User: The target is the core-binding (CB) domain-containing protein from a Myxococcales bacterium, and the binder is a 70-residue minibinder. Here are the starting sequences.

Target: MTDTQNTITTSAAFEDFLKAKADGLTRRALRNYREVLDLLIEFLDDNGIGTITEGPEGAAGITELLELVDEFNDDYLVSTINAERDFLRTAGQVSRDLSRWLKNLTSTRRVARATPVARAQA
Starting binder: SKLEKKIEKVKIEIAIVKLKLKRAYIIEVFMVIFQDYSEEDLKEAEEYIEELEEELEELEEELEELEEQQ

Backbone model:
């Protein structure tokens, strides 16, 4: 049977990664990885993804996973920036970093929300 | 005030770096899980993460110092 023994829960896959990585991480770095991965597990579960296929076979779905990771990050970024009041200088920095980050994802489809409504005057 | 604006600026910089770290950690995890990397790519990802962790640490220290001035 072609049962994929490499298909495991996201929690198990991320724990396998952490175990393999732990020897090379400081205590602080390990905590940082774990905090992020715990939140990602919850986010993926909320989006109906509870398993992941390890190895090259799993790469077929990687584009969809990366798109979800972008949404995860976008939601968090928007919430953080909109928390209170405007920050003119900092807003400019965020816009530049976000634009660079989006280019690194090689998916321009995710910037559709950045198309402004045309204004009649100048 | 000037101090309050500086504190808010640093808090936003921290949020941005944390977001970059979230993405970088996830990309590295996916490289390893899907076995879709060269050793050189993995090293670059790890160096980027180290740079971001150092930047975050510096920003958190700066924020702590600024908040002590309140």
């Amino acid at each position: 049977m072609t049962d994929t023994q490499n298909t495991i829960t996201t929690s198990a896959a991320f724990e396998d990664f952490l175990k393999a990585k732990a020897d090379g991480l400081t205590r602080r770095a390990l905590r940082n990885y774990r905090e992020v991965l715990d939140l990602l597990i919850e986010f993926l579960d909320d989006n109906g993804i509870g398993t992941i296929t390890e190895g090259p076979e799993g790469a077929a779905g990687i584009t969809e996973l990366l798109e979800l990771v972008d949404e995860f990050n976008d939601d968090y970024l928007v919430s953080t920036i909109n928390a209170e009041r405007d920050f003119l200088r900092t807003a400019g920095q965020v816009s530049r970093d976000l634009s660079r980050w989006l280019k690194n994802l090689t998916s321009t489809r995710r910037v559709a929300r950045a198309t402004p409504v045309a204004r009649a005057q100048a | 005030s000037k101090l309050e604006k500086k504190i808010e600026k640093v808090k936003i910089e921290i949020a941005i770096v944390k977001l970059k770290l979230k993405r970088a950690y996830i990309i590295e995890v996916f490289m390893v899980i899907f076995q879709d990397y060269s050793e050189e790519d993995l090293k670059e990802a790890e160096e980027y993460i180290e740079e971001l962790e150092e930047e975050l640490e510096e920003l958190e220290e700066e924020l702590e110092e600024l908040e002590e001035q309140q």

Expert: The structures and the changes in binding discussed here are all computed, not measured.

User: Start with the binder's first helix. What does I12→E do?

Expert: In the starting design, I12 has no steady contact with the target. This substitution is predicted to be very harmful: the model no longer settles on a believable complex, so the starting design stays the running best. The contacts don't explain so large a loss. Putting a charge where a nonpolar side chain sat may be part of it.

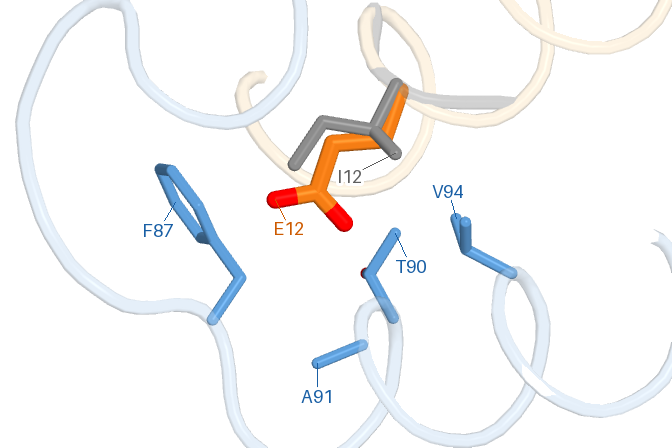
I12→E laid onto the earlier design's pose, with the target's F87, T90, A91 and V94; the old side chain is gray, the new one orange and the target residues blue. Only one of the repeated predictions is pictured each time, with dashes for its possible hydrogen bonds; some don't hold up in repeat predictions, and the text doesn't count them.

User: And in the second helix, I49→A?

Expert: I49 only grazes the target's Y33. Even so, the mutant is far less likely to bind, by the model, and its placement on the target becomes unreliable. The running best is unchanged. Alanine offers much less nonpolar surface than isoleucine, but so light a contact hardly accounts for the size of the drop.

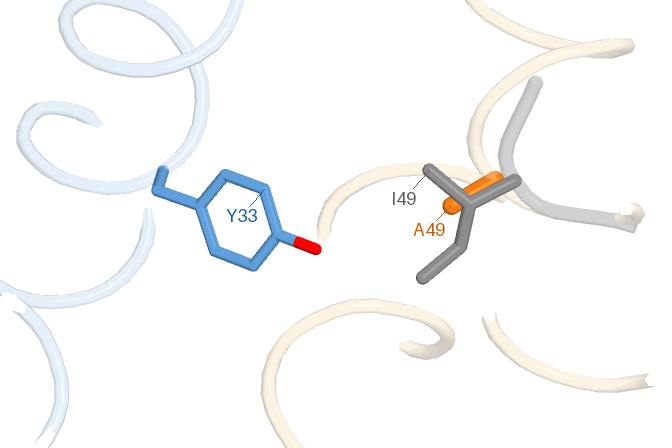
I49→A laid onto the earlier design's pose, with the target's Y33.

User: Back in the first helix, K22→N?

Expert: K22 lies against the target's V36. The substitution is predicted to strengthen binding, and N22 is carried forward in a new running best. N22 still touches V36, so the listed contact doesn't change. One plausible reason is that a neutral side chain suits a nonpolar neighbor better than a charged one.

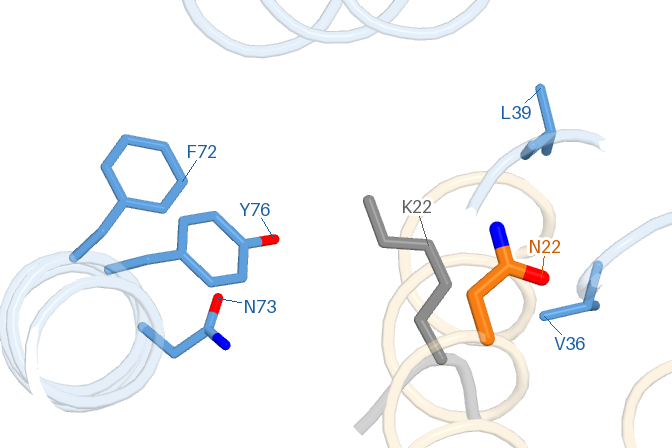
K22→N, with the target's V36, L39, F72, N73 and Y76.

User: What about R23→K + E28→I + I49→M, the first two in helix 1 and the third in helix 2?

Expert: R23 forms a salt bridge with the target's D70. E28 forms one with the target's K21, hydrogen-bonds to its Y33 and lies against its F17. I49 has only a faint contact with Y33. Together the three changes are predicted to destabilize the complex severely, with no dependable pose, and none is kept. Isoleucine can't replace E28's charge opposite K21, which probably hurts, though the trial can't separate the three.

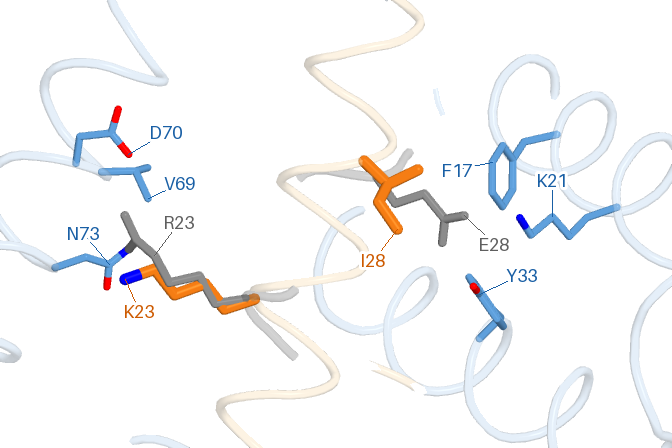
R23→K and E28→I laid onto the earlier design's pose, with the target's F17, K21, Y33, V69, D70 and N73.

User: Next, Y25→H + I26→M in helix 1, plus E46→D in helix 2?

Expert: Y25 packs against the target's N32 and Y33, I26 against its V36 and L40, and E46 makes a salt bridge with its K21. The triple mutant is predicted to bind much worse, and the model loses a trustworthy arrangement of the two proteins. The running best stands. Histidine is smaller and more polar than tyrosine, which may weaken that aromatic contact, but the blame can't be assigned to one change.

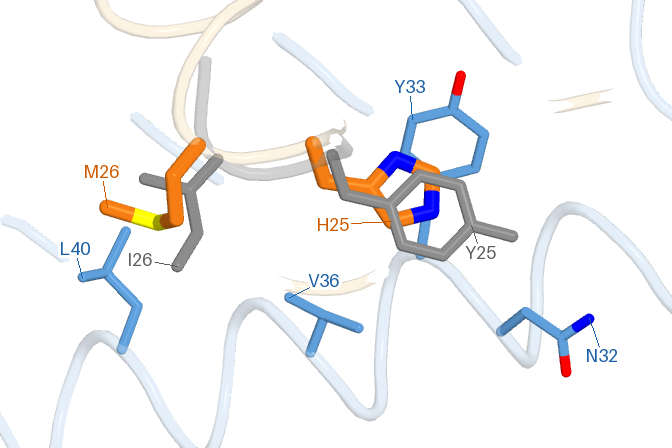
Y25→H and I26→M laid onto the earlier design's pose, with the target's N32, Y33, V36 and L40.

User: Now a single change in helix 1, F30→W?

Expert: F30 rests on the target's L66. By prediction, tryptophan here is harmful, though this time the model still gives a complex. The running best keeps F30. W30 actually reaches more of the target, touching F14, L40, I62 and L66, but the pose shifts and the binder's E8 ends up near the target's E84, two like charges. The larger ring system probably doesn't fit without moving the binder.

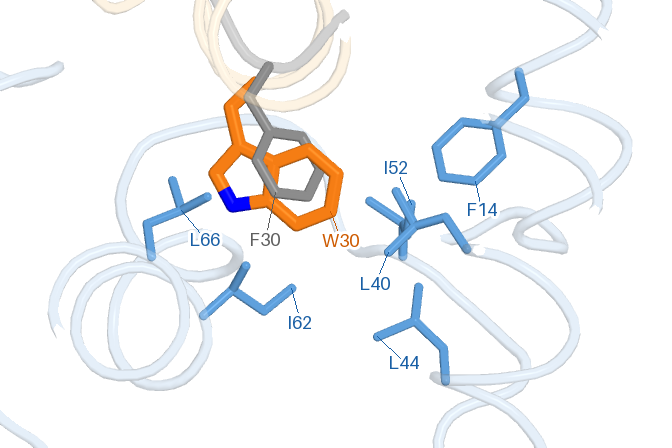
F30→W, with the target's F14, L40, L44, I52, I62 and L66.

User: How about E8→K + Y25→S + V29→F, all in helix 1?

Expert: E8 hydrogen-bonds to the target's S95, Y25 packs on its N32 and Y33, and V29 sits among its F14, F17 and L37. This combination is predicted to weaken binding drastically, leaving no pose to rely on, so it is dropped. Serine removes Y25's aromatic ring, a likely cost, but the other two changes could matter as much.

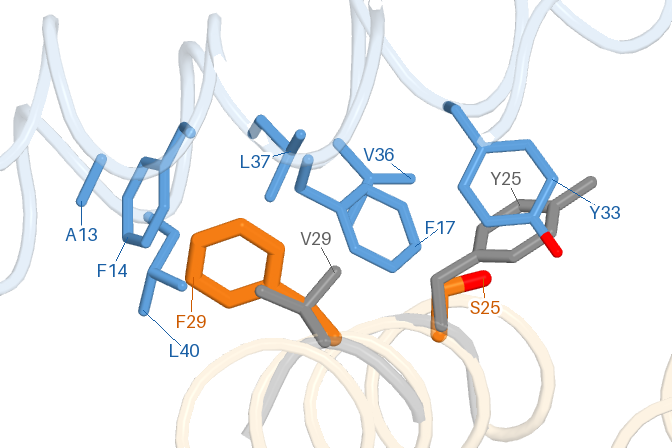
Y25→S and V29→F laid onto the earlier design's pose, with the target's A13, F14, F17, Y33, V36, L37 and L40.

User: And E28→D + V29→I + V32→D, also in helix 1?

Expert: E28 has its salt bridge with the target's K21 and its hydrogen bond to Y33. V29 touches the target's F14, F17 and L37, and V32 touches F17. The mutant is much less likely to bind, by the model, which can't place it with confidence. Nothing carries over. D32 would set a negative charge against the nonpolar F17, a reasonable suspect, but not an isolated one.

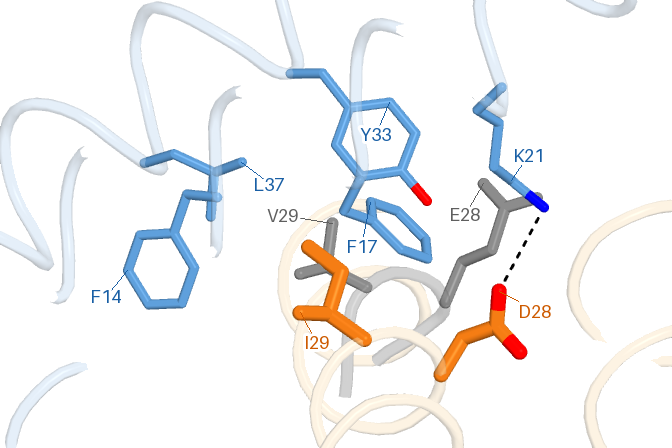
E28→D and V29→I, with the target's F14, F17, K21, Y33 and L37.

User: Then K11→R + V29→A in helix 1, with D36→M in the loop after it?

Expert: K11 and D36 have no steady contact with the target, while V29 packs on its F14, F17 and L37. Together these substitutions are predicted to be helpful, and all three join N22 in the running best. R11 now forms a salt bridge with the target's E84, and M36 lies on its A59 and I62. A29 keeps F14 and F17 but loses L37. The new charge pairing and nonpolar contact may outweigh that loss, though no single change can take the credit.

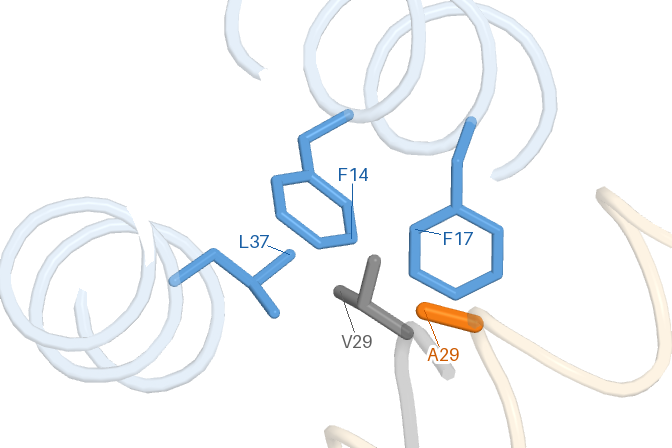
V29→A, with the target's F14, F17 and L37.

User: What if helix 1 takes K5→R + R11→K + V32→T?

Expert: K5 has no steady contact, R11 pairs with the target's E84, and V32 touches its F17. The mutant is predicted to bind about as well as the running best, which is kept. K11 loses E84, R5 gains nothing steady, and T32 still touches F17. The binder's I16 also loses the target's W101. The E84 salt bridge may therefore add little, unless another change makes up for it.

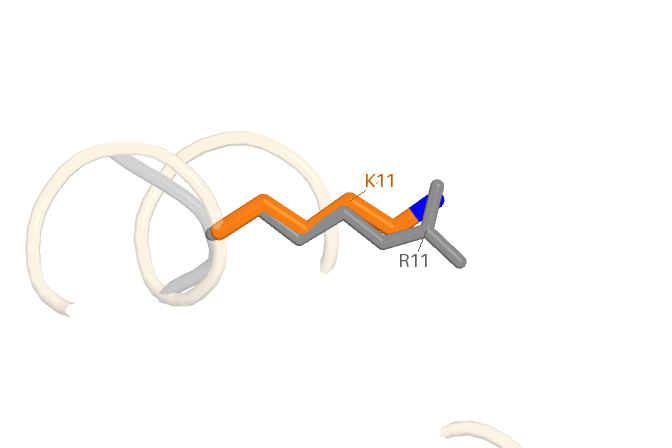
R11→K, with the old binder laid onto the new pose and no target residue close enough to be drawn.

User: K5→Q + I26→T + I33→L, again in helix 1?

Expert: K5 has no steady contact. I26 packs on the target's V36, L40, V69 and F72. I33 packs on its A13, F14, I52 and E54, with a backbone-to-backbone hydrogen bond to G55. The triple mutant is predicted to destabilize the complex by a wide margin, so the running best remains. T26 loses V36 and F72, L33 loses I52, and Q5 gains only a faint touch on Q93. The pose shifts, and R11's salt bridge with E84 disappears. Threonine's more polar side chain probably suits that nonpolar patch poorly, but the changes came together.

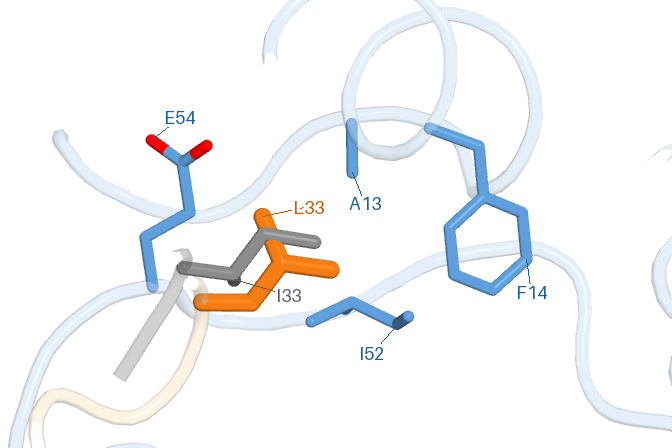
I33→L, with the target's A13, F14, I52 and E54.

User: Try I12→E again, now in the current background and joined by A45→L in helix 2?

Expert: In this background I12 packs on the target's W101, while A45 has no steady contact. The pair is predicted to strengthen binding, and both changes are carried forward. E12 lies against the target's F87, and L45 still makes no steady contact. The pose shifts: R23 gains a hydrogen bond to the target's S95 and L19 reaches its A91, while R11 loses E84. The contacts don't show why E12 is accepted here after failing alone in the starting design. The changed background or L45 could be responsible.

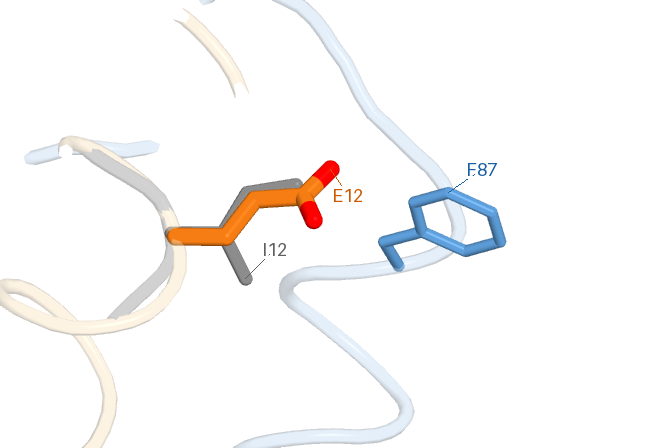
I12→E, with the old binder laid onto the new pose and the target's F87.

User: L19→S + A29→V in helix 1?

Expert: L19 packs on the target's N73, L77 and A91, and A29 on its F14 and F17. This mutant is predicted to bind worse, and neither change is kept. S19 hydrogen-bonds to N73 and still touches L77, but loses A91. V29 regains L37. Trading a nonpolar side chain for a small polar one at 19 is the likelier cost, though V29 can't be cleared.

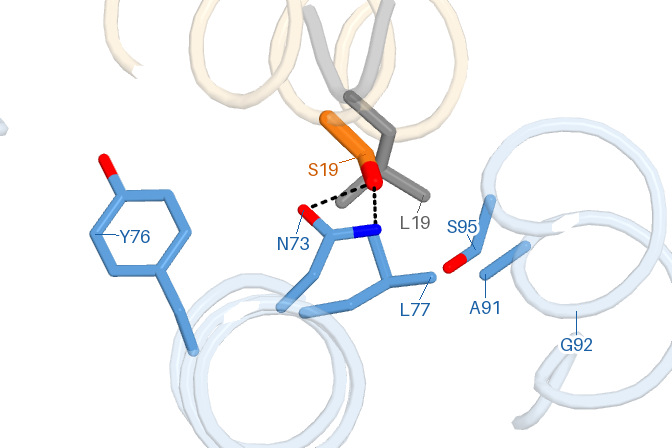
L19→S, with the target's N73, Y76, L77, A91, G92 and S95.

User: I27→K + A29→L in helix 1, plus Q35→K in the loop?

Expert: I27 packs on the target's L98 and L102, A29 on its F14 and F17, and Q35 on its G55 and P56. The model expects essentially no change in binding, so the running best keeps its own residues. K27 moves to W101, L29 adds L37, and K35 holds the same contacts as Q35. The pose shifts and R23 loses its hydrogen bond to S95. Gains and losses may simply cancel.

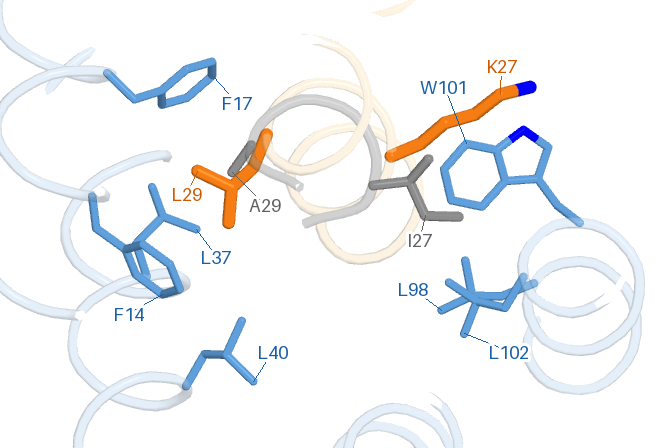
I27→K and A29→L, with the target's F14, F17, L37, L40, L98, W101 and L102.

User: What about K20→H + A24→W + V32→I, all in helix 1?

Expert: K20 has faint contacts with the target's L98 and Q121, A24 just reaches L98, and V32 touches F17. The combination is predicted to be harmful and is left out. H20 packs on V94, W24 on L98 and W101, and I32 keeps F17. But the pose shifts, costing E12 its contact with F87, F30 its contact with I62 and I33 its contact with I52. The bulk of W24 may force that shift.

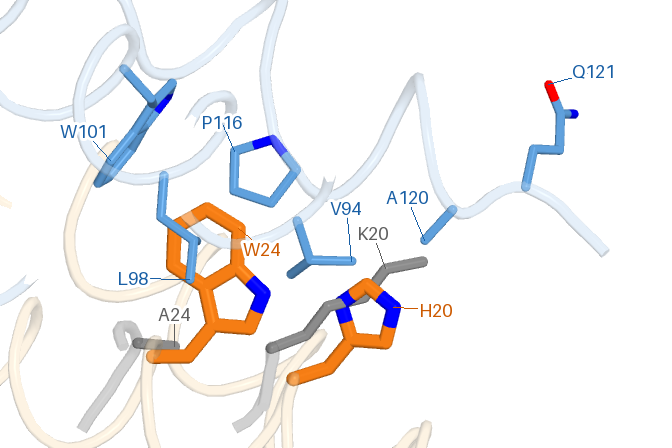
K20→H and A24→W, with the target's V94, L98, W101, P116, A120 and Q121.

User: And A15→I in helix 1 + Q35→K in the loop + L56→K in helix 2?

Expert: A15 touches the target's I81, Q35 packs on its G55 and P56, and L56 has no steady contact. This mutant is predicted to bind better, and all three substitutions enter the running best. I15 now packs on T80 and F87, K35 keeps G55 and P56, and K56 gains nothing steady. The larger nonpolar side chain at 15 is a plausible source of the gain, but it isn't isolated.

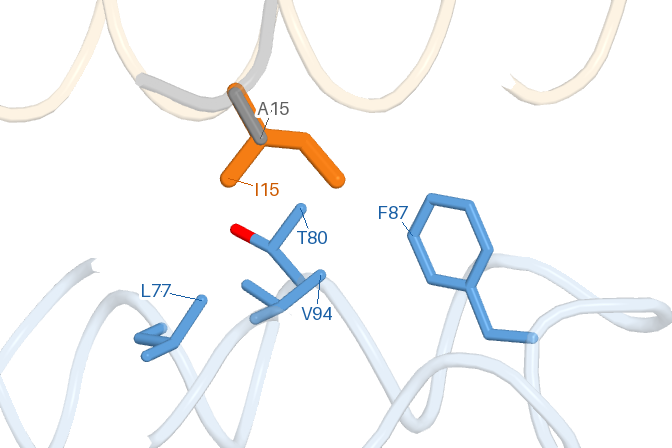
A15→I, with the old binder laid onto the new pose and the target's L77, T80, F87 and V94.

User: Which design ends up as the overall best?

Expert: That last mutant does. It is predicted to bind far better than the starting design, with a confident modelled interface. It carries K11→R + I12→E + A15→I + K22→N + V29→A + Q35→K + D36→M + A45→L + L56→K.

Final binder: SKLEKKIEKVREEIIIVKLKLNRAYIIEAFMVIFKMYSEEDLKELEEYIEELEEEKEELEEELEELEEQQ

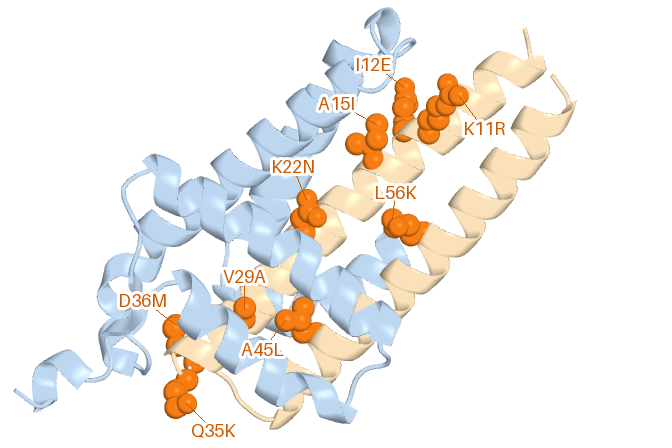
The whole final complex, with the target in pale blue, the binder in pale orange and the side chains that differ from the start as orange spheres.

User: So what does this target want from a binder?

Expert: The predictions favor a first helix that carries most of the interface through nonpolar and aromatic side chains. In the final model, I26, F30, I33 and F34 cover a greasy surface that includes the target's F14, V36, L40, I52, I62, L65 and V69. Y25 packs on N32, Y33 and V36. F30 has the clearest support, since tryptophan alone is predicted to be worse there. Changes at 25, 26 and 33 appear only in losing groups, so keeping those residues is sensible but not proven, and F34 is never varied.

Toward the helix's other end, L19 and I15 supply nonpolar contact near L77, T80 and F87. Serine at 19 belongs to a losing pair, and isoleucine at 15 to a winning trio.

Charge is favored where it has a partner: E28 and E46 with the target's K21, and R23 with its D70. Every group that alters one of these fares much worse, though none isolates the cause. The R11 pairing with E84 looks dispensable.

Position 22 favors neutral N over K, a result that stands on its own. Position 29 accepts alanine, and larger side chains there never appear in a winning group. At 32, an uncharged side chain facing F17 is the safer choice. K35 keeps its loop contacts, and M36 adds a nonpolar one.

The main things to avoid are oversized rings at 30, polar replacements within the nonpolar stretch, and trimming I49, whose loss is predicted to be costly despite its slight contact. Position 12 is a reminder to retest: glutamate fails there alone in the starting design, yet belongs to a winning pair later.